Target, a response regulatory domain-containing protein from Thalassobaculum: MGPRTALVADDCALTREVHADLLRSIGLAVTAVGSGNAAAEAVRRAIAAHRRVYDLTLLDFDMADGDGLSSARQIRSAQAGLWAAPLLCVTGHRLDRVEPACFAAGFDAVLSKPFRLETVARWLRNPAVG

Starting binder, a nanobody (VHH): QVQLVESGGGLVQPGGSLRLSCVDSRSISNILITNWYRQAPGKERELVAALNRGGFPSYADSVKGRFTISRDNAKNTVYLQMRDLKPEDTAVYYCNLFLRSDDDDDPWGQGTQVTVSS

Folding the sequences together gives this model.
């Protein structure tokens, strides 16, 4: 059993590394990218190489070169027919303002920045689907 | 006091179909994921199907192509349509809600028995 994997996308380099380091602190192997389009490409590459998805994907809402909504739609399309692991949006916007669009794009939840590591860890408990 | 009620189980021959229902009598509004789990005798409970708030489903490999999860918002009901049932699908099936808040217990139903036997 290899480590569980995560994909983090945020176009702010500092925020991206903080989020990646938080996820690494709970044992995840993290791929960190700077845009929504890069996130979607990382998912396609992982599927092509290993026929698997990341165990968790965390996307910023606002990003240049493919925002969070566009990225989520691409990721859900690429994952069609595979096990759909948690896809979470993180945002500095008011949650009630962005949640309807996020849910429609395929996000499982939207978290405020800064997010609590415990909240993300809750999503990783009980991944019994193979 | 949260009440989830599963129904639709029963005895069916291999190749048969059943439709399970899960009714949320309290109309919980903070649901992020609705799950169907099953537990066969002597085995651990396993996730069978899930439906997120946006209507995106996920399925265990063992049931893909045979089971379909869906939601009727007007009835606060989630369904698991099971087709081409096999003896290995025999289990108690439970619905479960994954709620937005960490502070609330995630509710479980009492379960409905599905038995697939020739």
């Amino acid at each position: 059993m290899g480590p569980r994997t995560a994909l983090v996308a945020d176009d702010c380099a500092l925020t991206r590394e903080v989020h990646a380091d938080l996820l690494r602190s709970i044992g995840l192997a993290v791929t960190a990218v700077g845009s929504g389009n890069a996130a979607a490409e990382a998912v396609r590459r992982a599927i092509a190489a290993h026929r698997r998805v990341y165990d968790l994907t965390l996307l910023d809402f606002d990003m240049a070169d493919g925002d969070g909504l566009s990225s989520a739609r691409q990721i859900r399309s690429a994952q069609a027919g595979l096990w759909a692991a948690p896809l979470l949006c993180v945002t500095g916007h008011r949650l009630d303002r962005v949640e309807p669009a996020c849910f429609a794009a395929g996000f499982d939840a939207v978290l405020s920045k800064p997010f609590r590591l415990e909240t993300v860890a809750r999503w990783l408990r009980n991944p019994a689907v193979g | 006091q949260v009440q989830l009620v599963e129904s639709g189980g029963g005895l069916v021959q291999p190749g048969g179909s059943l439709r399970l229902s899960c009714v949320d009598s309290r109309s919980i509004s903070n649901i992020l994921i609705t799950n169907w789990y099953r537990q066969a005798p002597g085995k651990e409970r396993e996730l069978v199907a899930a439906l997120n708030r946006g209507g995106f489903p996920s399925y265990a490999d063992s049931v893909k192509g045979r089971f379909t999860i869906s939601r009727d918002n007007a009835k606060n009901t989630v369904y698991l349509q099971m087709r081409d049932l096999k003896p290995e699908d025999t289990a108690v099936y439970y619905c479960n809600l994954f709620l937005r808040s960490d502070d609330d217990d995630d509710p479980w139903g009492q379960g409905t028995q599905v038995t697939v036997s020739s």

The site spans target helices bearing Arg76, Glu99, Phe103, Arg122 and Trp123, and nearby loops. From the binder's CDR1, Leu32 lies against target Phe103 and Trp123. From CDR2, Asn52 hydrogen-bonds to target Asp108 and the Gly106 backbone. From CDR3, Arg100 and Asp106 form salt bridges with target Glu99 and Arg122, respectively. Numbering is sequential along each chain, not by an antibody scheme.

All structures and binding changes here are computational predictions, not observations. Each variant carries substitutions in the binder and is compared with the template, the best design up to that point.

The first variant combines Ile33→Val and Tyr59→Leu. Ile33 touches target Asp108 and Trp123, while Tyr59 has no stable contact. The complex is likely tighter than with the starting design, and both substitutions enter the template. The shorter Val33 keeps only the Trp123 contact, and Leu59 grazes target Trp83. Binder Asp102 gains a hydrogen bond to target Thr119. Withdrawing a nonpolar group from a carboxylate may help, but neither substitution is tested alone.

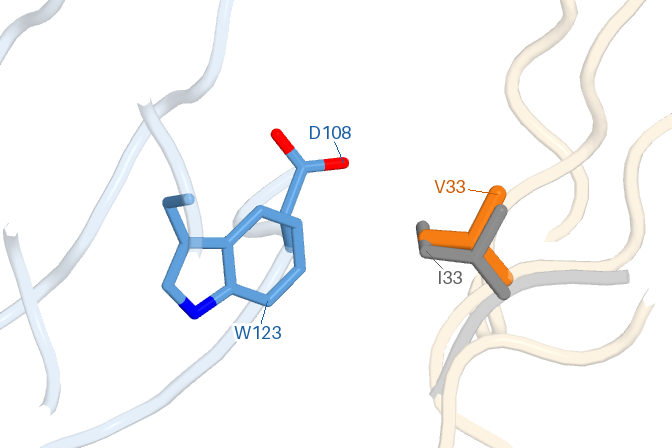
Ile33→Val beside target Asp108 and Trp123, with the old side chain gray, the new one orange and target residues blue. Only one of the repeated predictions is pictured each time, with dashes for its possible hydrogen bonds; a bond that most other predictions lack is treated as absent in the text.

Leu32→His and Arg100→Met replace the leucine on target Phe103 and Trp123 and the arginine paired with target Glu99. The complex is predicted to form less readily, and the template stands. His32 keeps both aromatic partners and adds target Ala109, while Met100 lies against target Ala109, Leu111, Thr119 and Trp123. The Glu99 salt bridge and binder Asp102's hydrogen bond disappear. The new packing apparently cannot offset these losses or a polar ring in a hydrophobic spot.

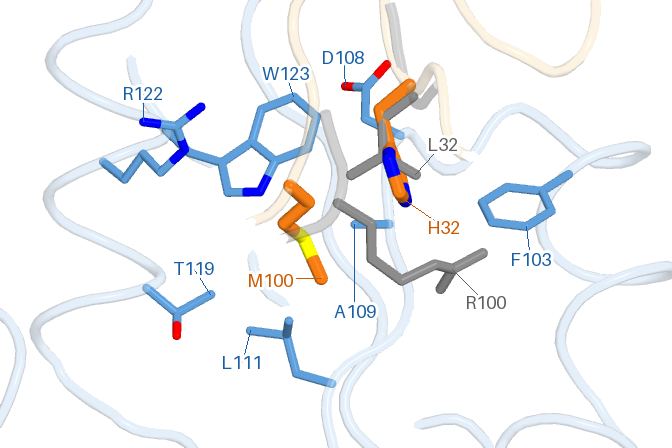
Leu32→His and Arg100→Met among target Phe103, Ala109, Leu111, Thr119 and Trp123.

Phe56→Asp, Leu59→Tyr and Arg100→Lys are tested together. Phe56 covers target Arg76, Ala104, Ala105 and Gly106, Leu59 grazes target Trp83, and Arg100 pairs with target Glu99. Much predicted affinity is lost, and the variant is discarded. It has no reliable binding position, so its contacts cannot be read. Replacing a broad nonpolar ring with a small charged group is one plausible cause.

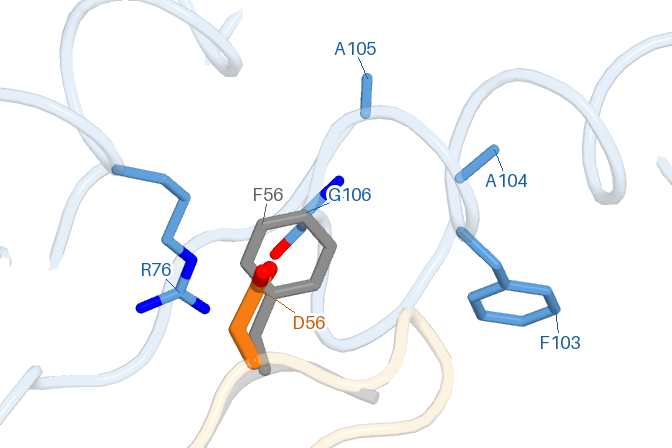
Phe56→Asp, overlaid on the template's pose, near target Arg76, Ala104, Ala105 and Gly106.

The next variant carries Arg53→Tyr, Ser58→Lys and Ser101→Trp. Arg53 rests on target Phe103, Ser58 touches target Trp83 and hydrogen-bonds to the Ala84 backbone, and Ser101 brushes target Arg122. Binding is expected to weaken greatly, so none is kept. The model cannot place this binder with confidence. Two serines give way to much larger residues, which may crowd the interface.

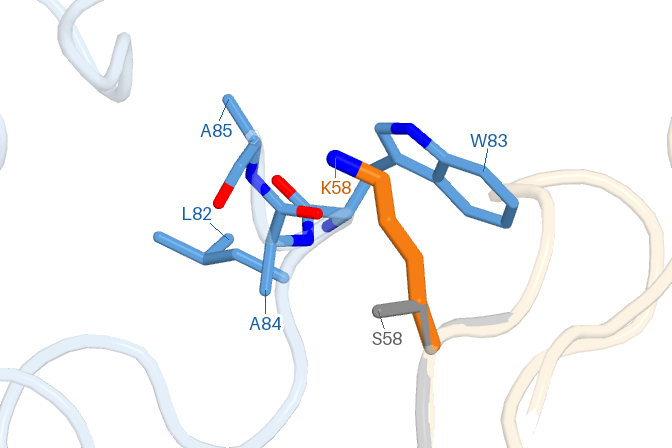
Ser58→Lys, overlaid on the template's pose, beside target Trp83 and Ala84.

Ser58→Lys returns with Asp102→Glu. Ser58 holds the target's Trp83–Ala84 loop, and Asp102 hydrogen-bonds to target Thr119 and pairs with Arg122. This is probably a worse binder, and it is set aside. Glu102 keeps the Thr119 bond and lies against Arg122, but pairs with target Arg116 instead. Lys58 retains Trp83 without the Ala84 bond. Binder Val33, Ala50 and Pro57 gain contact with Trp83, while binder Leu47 loses it. Binder Tyr37 also leaves target Pro127, and binder Asn52 loses its bond to target Gly106, suggesting a less favorable seating.

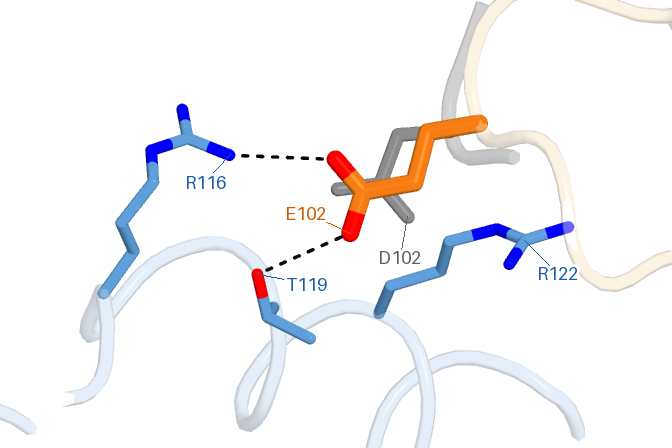
Asp102→Glu with target Arg116, Thr119 and Arg122.

Leu32→Met and Arg100→Lys conservatively alter the residues on target Phe103 and Trp123 and on target Glu99. The complex is likely looser than with the template, which is retained. Met32 keeps both aromatic contacts and adds target Ala109, and Lys100 preserves the salt bridge. Binder Asp102 trades its bond to target Thr119 for packing on Arg122. The contacts explain little here, although shape may matter beyond hydrophobicity and charge.

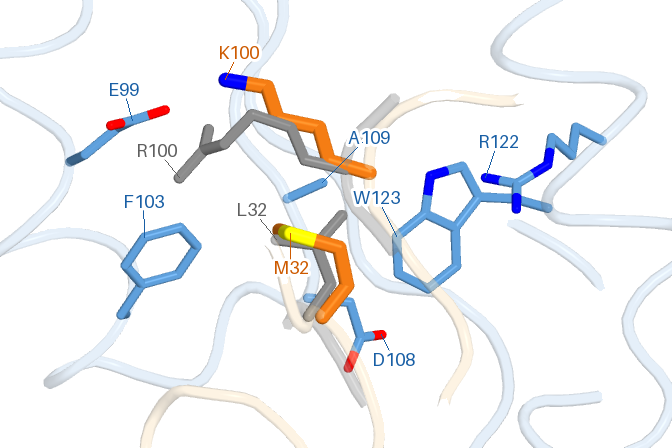
Leu32→Met and Arg100→Lys near target Glu99, Phe103, Ala109 and Trp123.

Ile28→Val, Val33→Arg and Thr34→Arg all fall in CDR1. Of the original residues, only Val33 has a steady partner, target Trp123. The complex is predicted to form more readily, and this variant becomes the template. Arg33 still lies on Trp123, Val28 and Arg34 make no lasting contact, and binder Asp102 loses its bond to target Thr119. These contacts do not explain the gain, though a positive charge near target Asp108 could contribute.

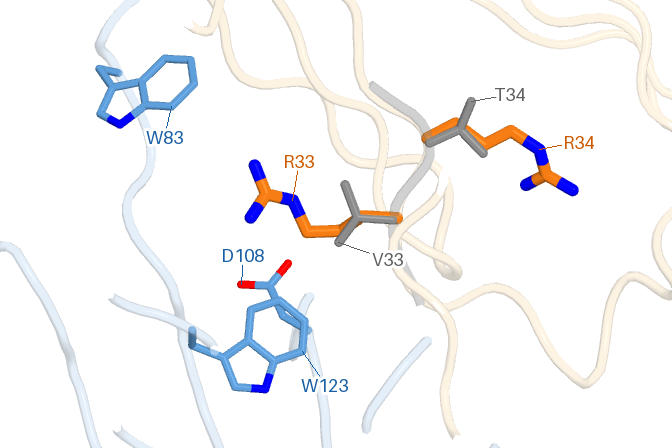
Val33→Arg and Thr34→Arg near target Trp83, Asp108 and Trp123.

Arg33→Trp and Asp106→Tyr replace the arginine on target Trp123 and the aspartate paired with target Arg122. Predicted affinity falls sharply, and the template is unchanged. No dependable pose emerges. Tyrosine cannot form the salt bridge, and a rigid indole may not fit where isoleucine, valine and arginine do.

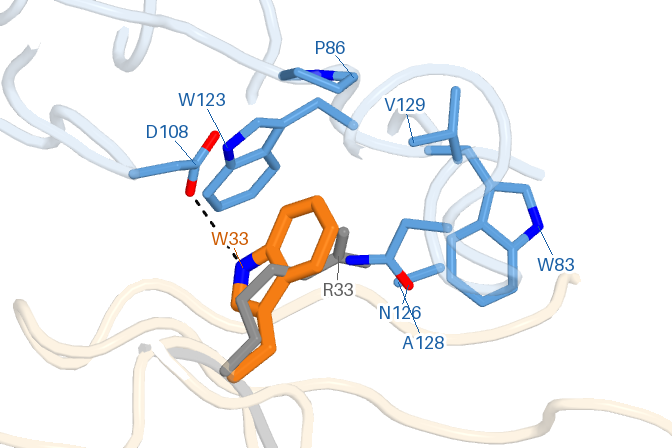
Arg33→Trp among target Trp83, Pro86, Asp108 and Trp123.

Asn52→Lys is paired with Asp106→Glu. Asn52 hydrogen-bonds to target Gly106 and Asp108, and binder Asp106 pairs with target Arg122. Far weaker binding is expected, and both are dropped. The binder's placement is uncertain. Both substitutions lengthen a short polar side chain, so these interactions may require a particular reach, even where charge is conserved.

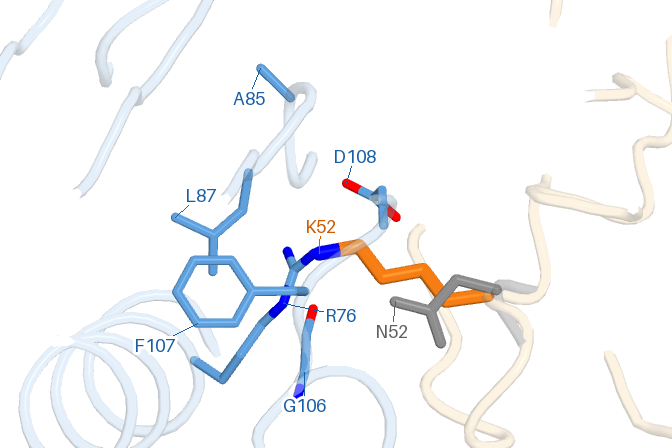
Asn52→Lys, overlaid on the template's pose, near target Arg76, Gly106 and Asp108.

Gly54→Leu and Pro57→Gly change CDR2 residues that only brush target Phe103 and Ala84, respectively. This is probably a much worse binder, and it is not carried forward. The model settles on no trustworthy complex. Removing one glycine and introducing another could distort or loosen the loop that presents binder Asn52 and Phe56.

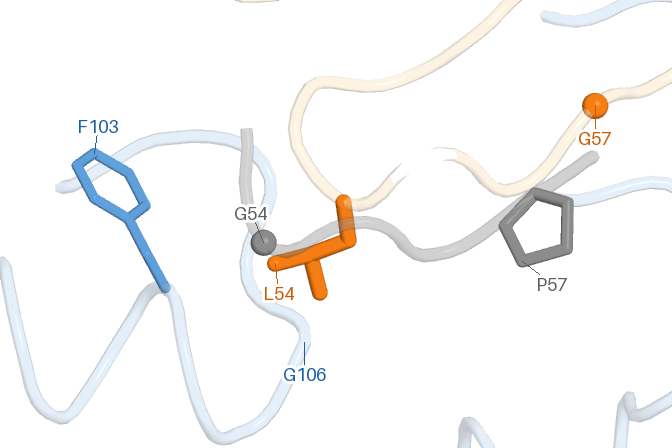
Gly54→Leu and Pro57→Gly with target Phe103 and Gly106.

Arg53→Val and Ser58→Met affect the contact with target Phe103 and the packing and backbone hydrogen bond at target Trp83 and Ala84. The complex is likely about as tight as before, so the template stays. Val53 and Met58 keep the packing, but the Ala84 bond is gone. Binder Leu32 leaves Phe103, while binder Arg33 pairs with target Asp108 and approaches the like-charged target Arg76. Neither the charge at position 53 nor the hydroxyl at 58 appears essential.

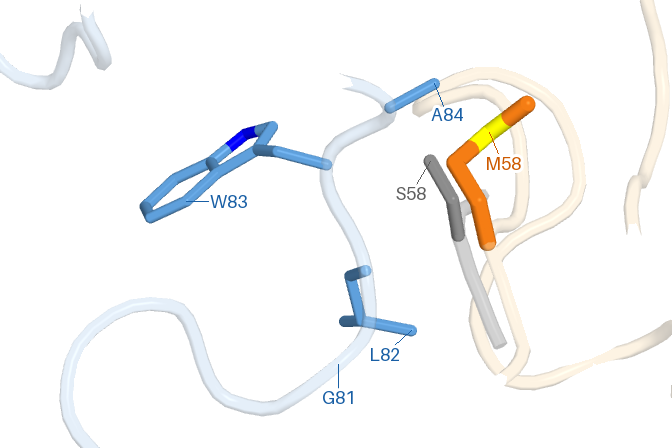
Ser58→Met beside target Leu82, Trp83 and Ala84.

Asn52→His and Ser58→Tyr put rings in place of residues that hydrogen-bond to target Gly106 and Asp108 and to target Ala84. The complex is predicted to form far less readily, and the variant is rejected. The binder shifts, leaving His52 just grazing Asp108 and Tyr58 without a stable partner. Binder Leu32, Arg33 and Phe56 lose target Phe103, Trp123 and Ala104, respectively, though binder Asp106 gains a salt bridge with target Arg125. The rings may be too bulky for the original seating.

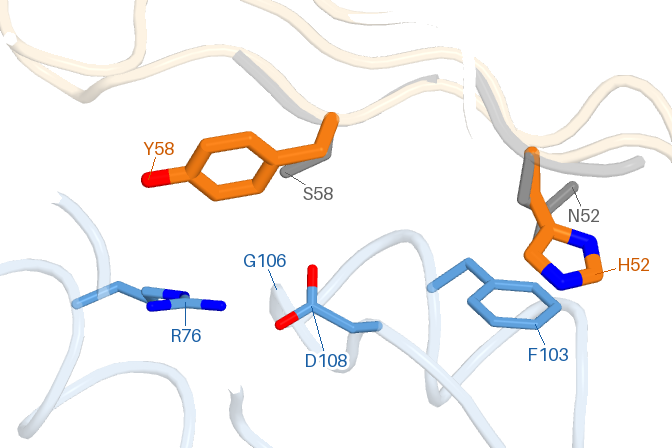
Asn52→His and Ser58→Tyr, with the template overlaid on the new pose, near target Arg76, Phe103, Gly106 and Asp108.

Another variant combines Ser58→Asp, Leu59→Ile and Phe98→His. The first two positions face the target's Trp83–Ala84 loop, and Phe98 lies against target Arg122 and Trp123. Predicted affinity is essentially neither gained nor lost, and the template remains. Asp58 and Ile59 reproduce their predecessors' contacts, and His98 keeps both partners while adding a hydrogen bond to Arg122. Binder Asp102 engages target Arg116 and Thr119. A flat ring at 98 seems to preserve the fit, and the added polar contacts may only repay the cost of shedding water.

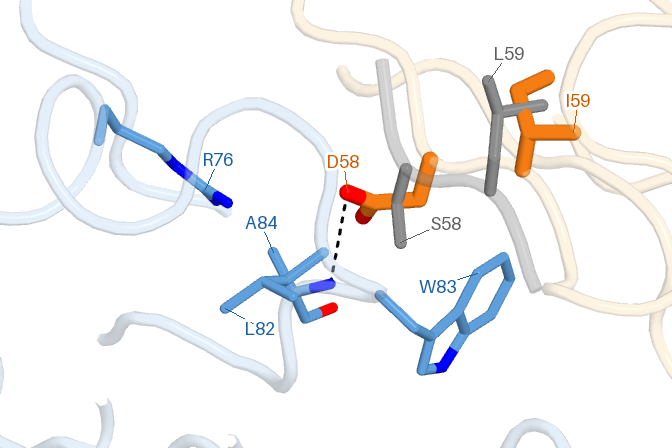
Ser58→Asp and Leu59→Ile near target Arg76, Trp83 and Ala84.

Phe56→Asp is next combined with Phe98→Tyr and Leu99→Met. Phe56 covers target Arg76 and Ala104 to Gly106, Phe98 rests on target Arg122 and Trp123, and the Leu99 backbone hydrogen-bonds to Arg122. Binding is expected to weaken severely, and none is retained. The binder adopts a different pose, with Tyr98 against target Val18, Leu22 and Pro114 and bonded to the Phe115 backbone. Met99 skims target Leu117, and Asp56 has no steady partner. Both variants with Asp56 fare very poorly, which implicates it without isolating it.

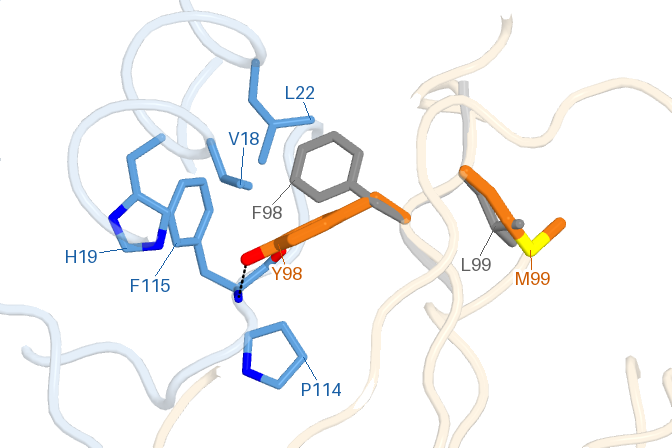
Phe98→Tyr and Leu99→Met, with the template overlaid on the new pose, near target Val18, Leu22, Pro114 and Phe115.

Leu32→Phe and Phe98→Leu exchange side chains that share target Trp123, with Leu32 also touching target Phe103 and Phe98 touching target Arg122. The result is probably a far worse binder, and the template is kept. Phe32 trades Phe103 for target Ala109, and Leu98 retains only Trp123. New polar contacts, from binder Arg100 to Arg122 and from binder Asp102 to target Arg116 and Thr119, do not compensate. The placement of each shape evidently matters more than overall hydrophobicity.

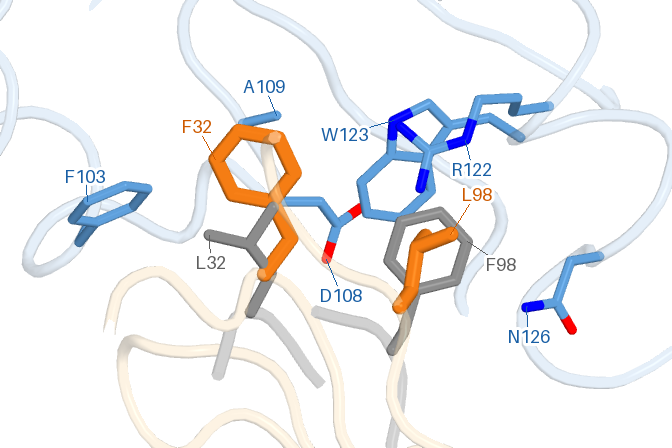
Leu32→Phe and Phe98→Leu among target Phe103, Ala109, Arg122 and Trp123.

Pro57→Leu and Asp102→Val replace a proline that brushes target Ala84 and an aspartate with no steady contact in this template. The complex is likely tighter, and the variant becomes the template. Val102 nestles against target Glu118, Thr119 and Arg122, while Leu57 has no stable partner and binder Phe56 loses target Ala104. Valine may suit the nonpolar portions of these helical side chains better than a carboxylate does, although Leu57 could also contribute.

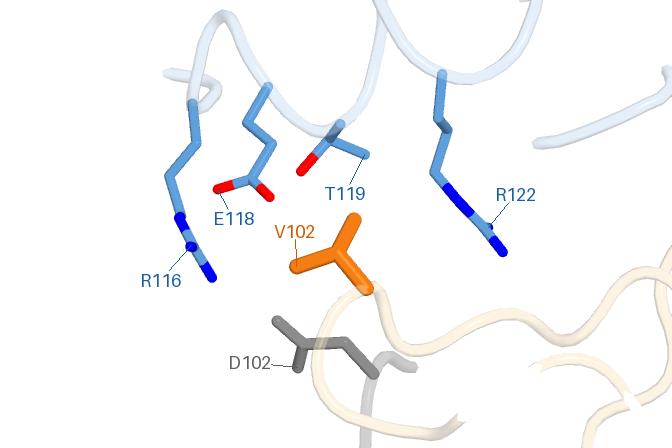
Asp102→Val, with the previous template overlaid on the new pose, near target Arg116, Glu118, Thr119 and Arg122.

Phe56→Tyr and Phe98→Ile alter the rings lying on target Arg76 and on target Arg122 and Trp123. The complex is predicted to form less readily, so neither is adopted. Tyr56 keeps Arg76 and adds target Gly106, but Ile98 touches only Trp123, and binder Arg45 loses target Val129. As with leucine, a branched side chain at 98 misses Arg122, which may account for the decline.

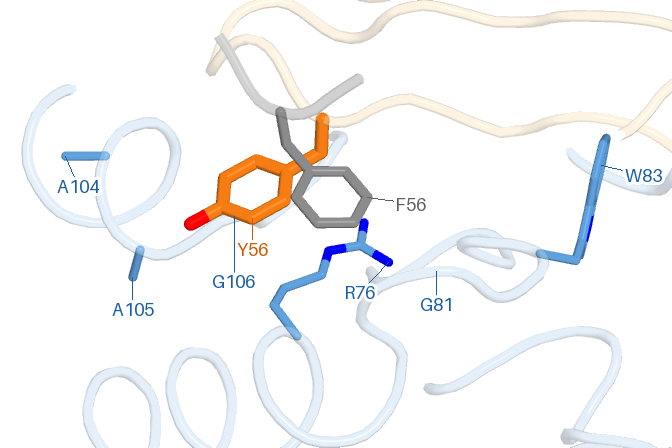
Phe56→Tyr near target Arg76, Ala104, Ala105 and Gly106.

The best design overall carries Ile28→Val, Ile33→Arg, Thr34→Arg, Pro57→Leu, Tyr59→Leu and Asp102→Val. It is predicted to bind far better than the starting design, with a confidently modelled interface.

Final sequence: QVQLVESGGGLVQPGGSLRLSCVDSRSVSNILRRNWYRQAPGKERELVAALNRGGFLSLADSVKGRFTISRDNAKNTVYLQMRDLKPEDTAVYYCNLFLRSVDDDDPWGQGTQVTVSS

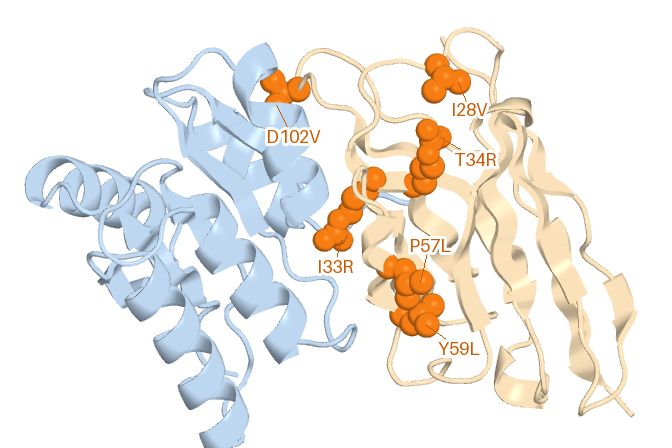
The whole final complex, with the target pale blue, the binder pale orange and side chains that differ from the start as orange spheres.

Against this target, the predictions favor close packing around its Phe103, Arg122 and Trp123, with leucine at binder position 32 and a flat ring at 98, where phenylalanine serves and histidine appears tolerated. They favor phenylalanine at 56 against target Arg76, and valine over an acidic residue at 102. The favored polar contacts are binder Asn52 with target Gly106 and Asp108, binder Arg100 with target Glu99, and binder Asp106 with target Arg122. Arginine suits position 33, where in the final model it lies on target Trp123, pairs with Asp108 and bonds to the Ala84 backbone, despite the nearby Arg76. Positions 53 and 58 are more permissive.

The predictions disfavor larger residues at 52, aspartate at 56, lysine or tyrosine at 58, branched aliphatic residues at 98, and replacing Leu32, Gly54, Arg100 or Asp106 of the binder. Because substitutions always come in groups, each of these preferences is an inference.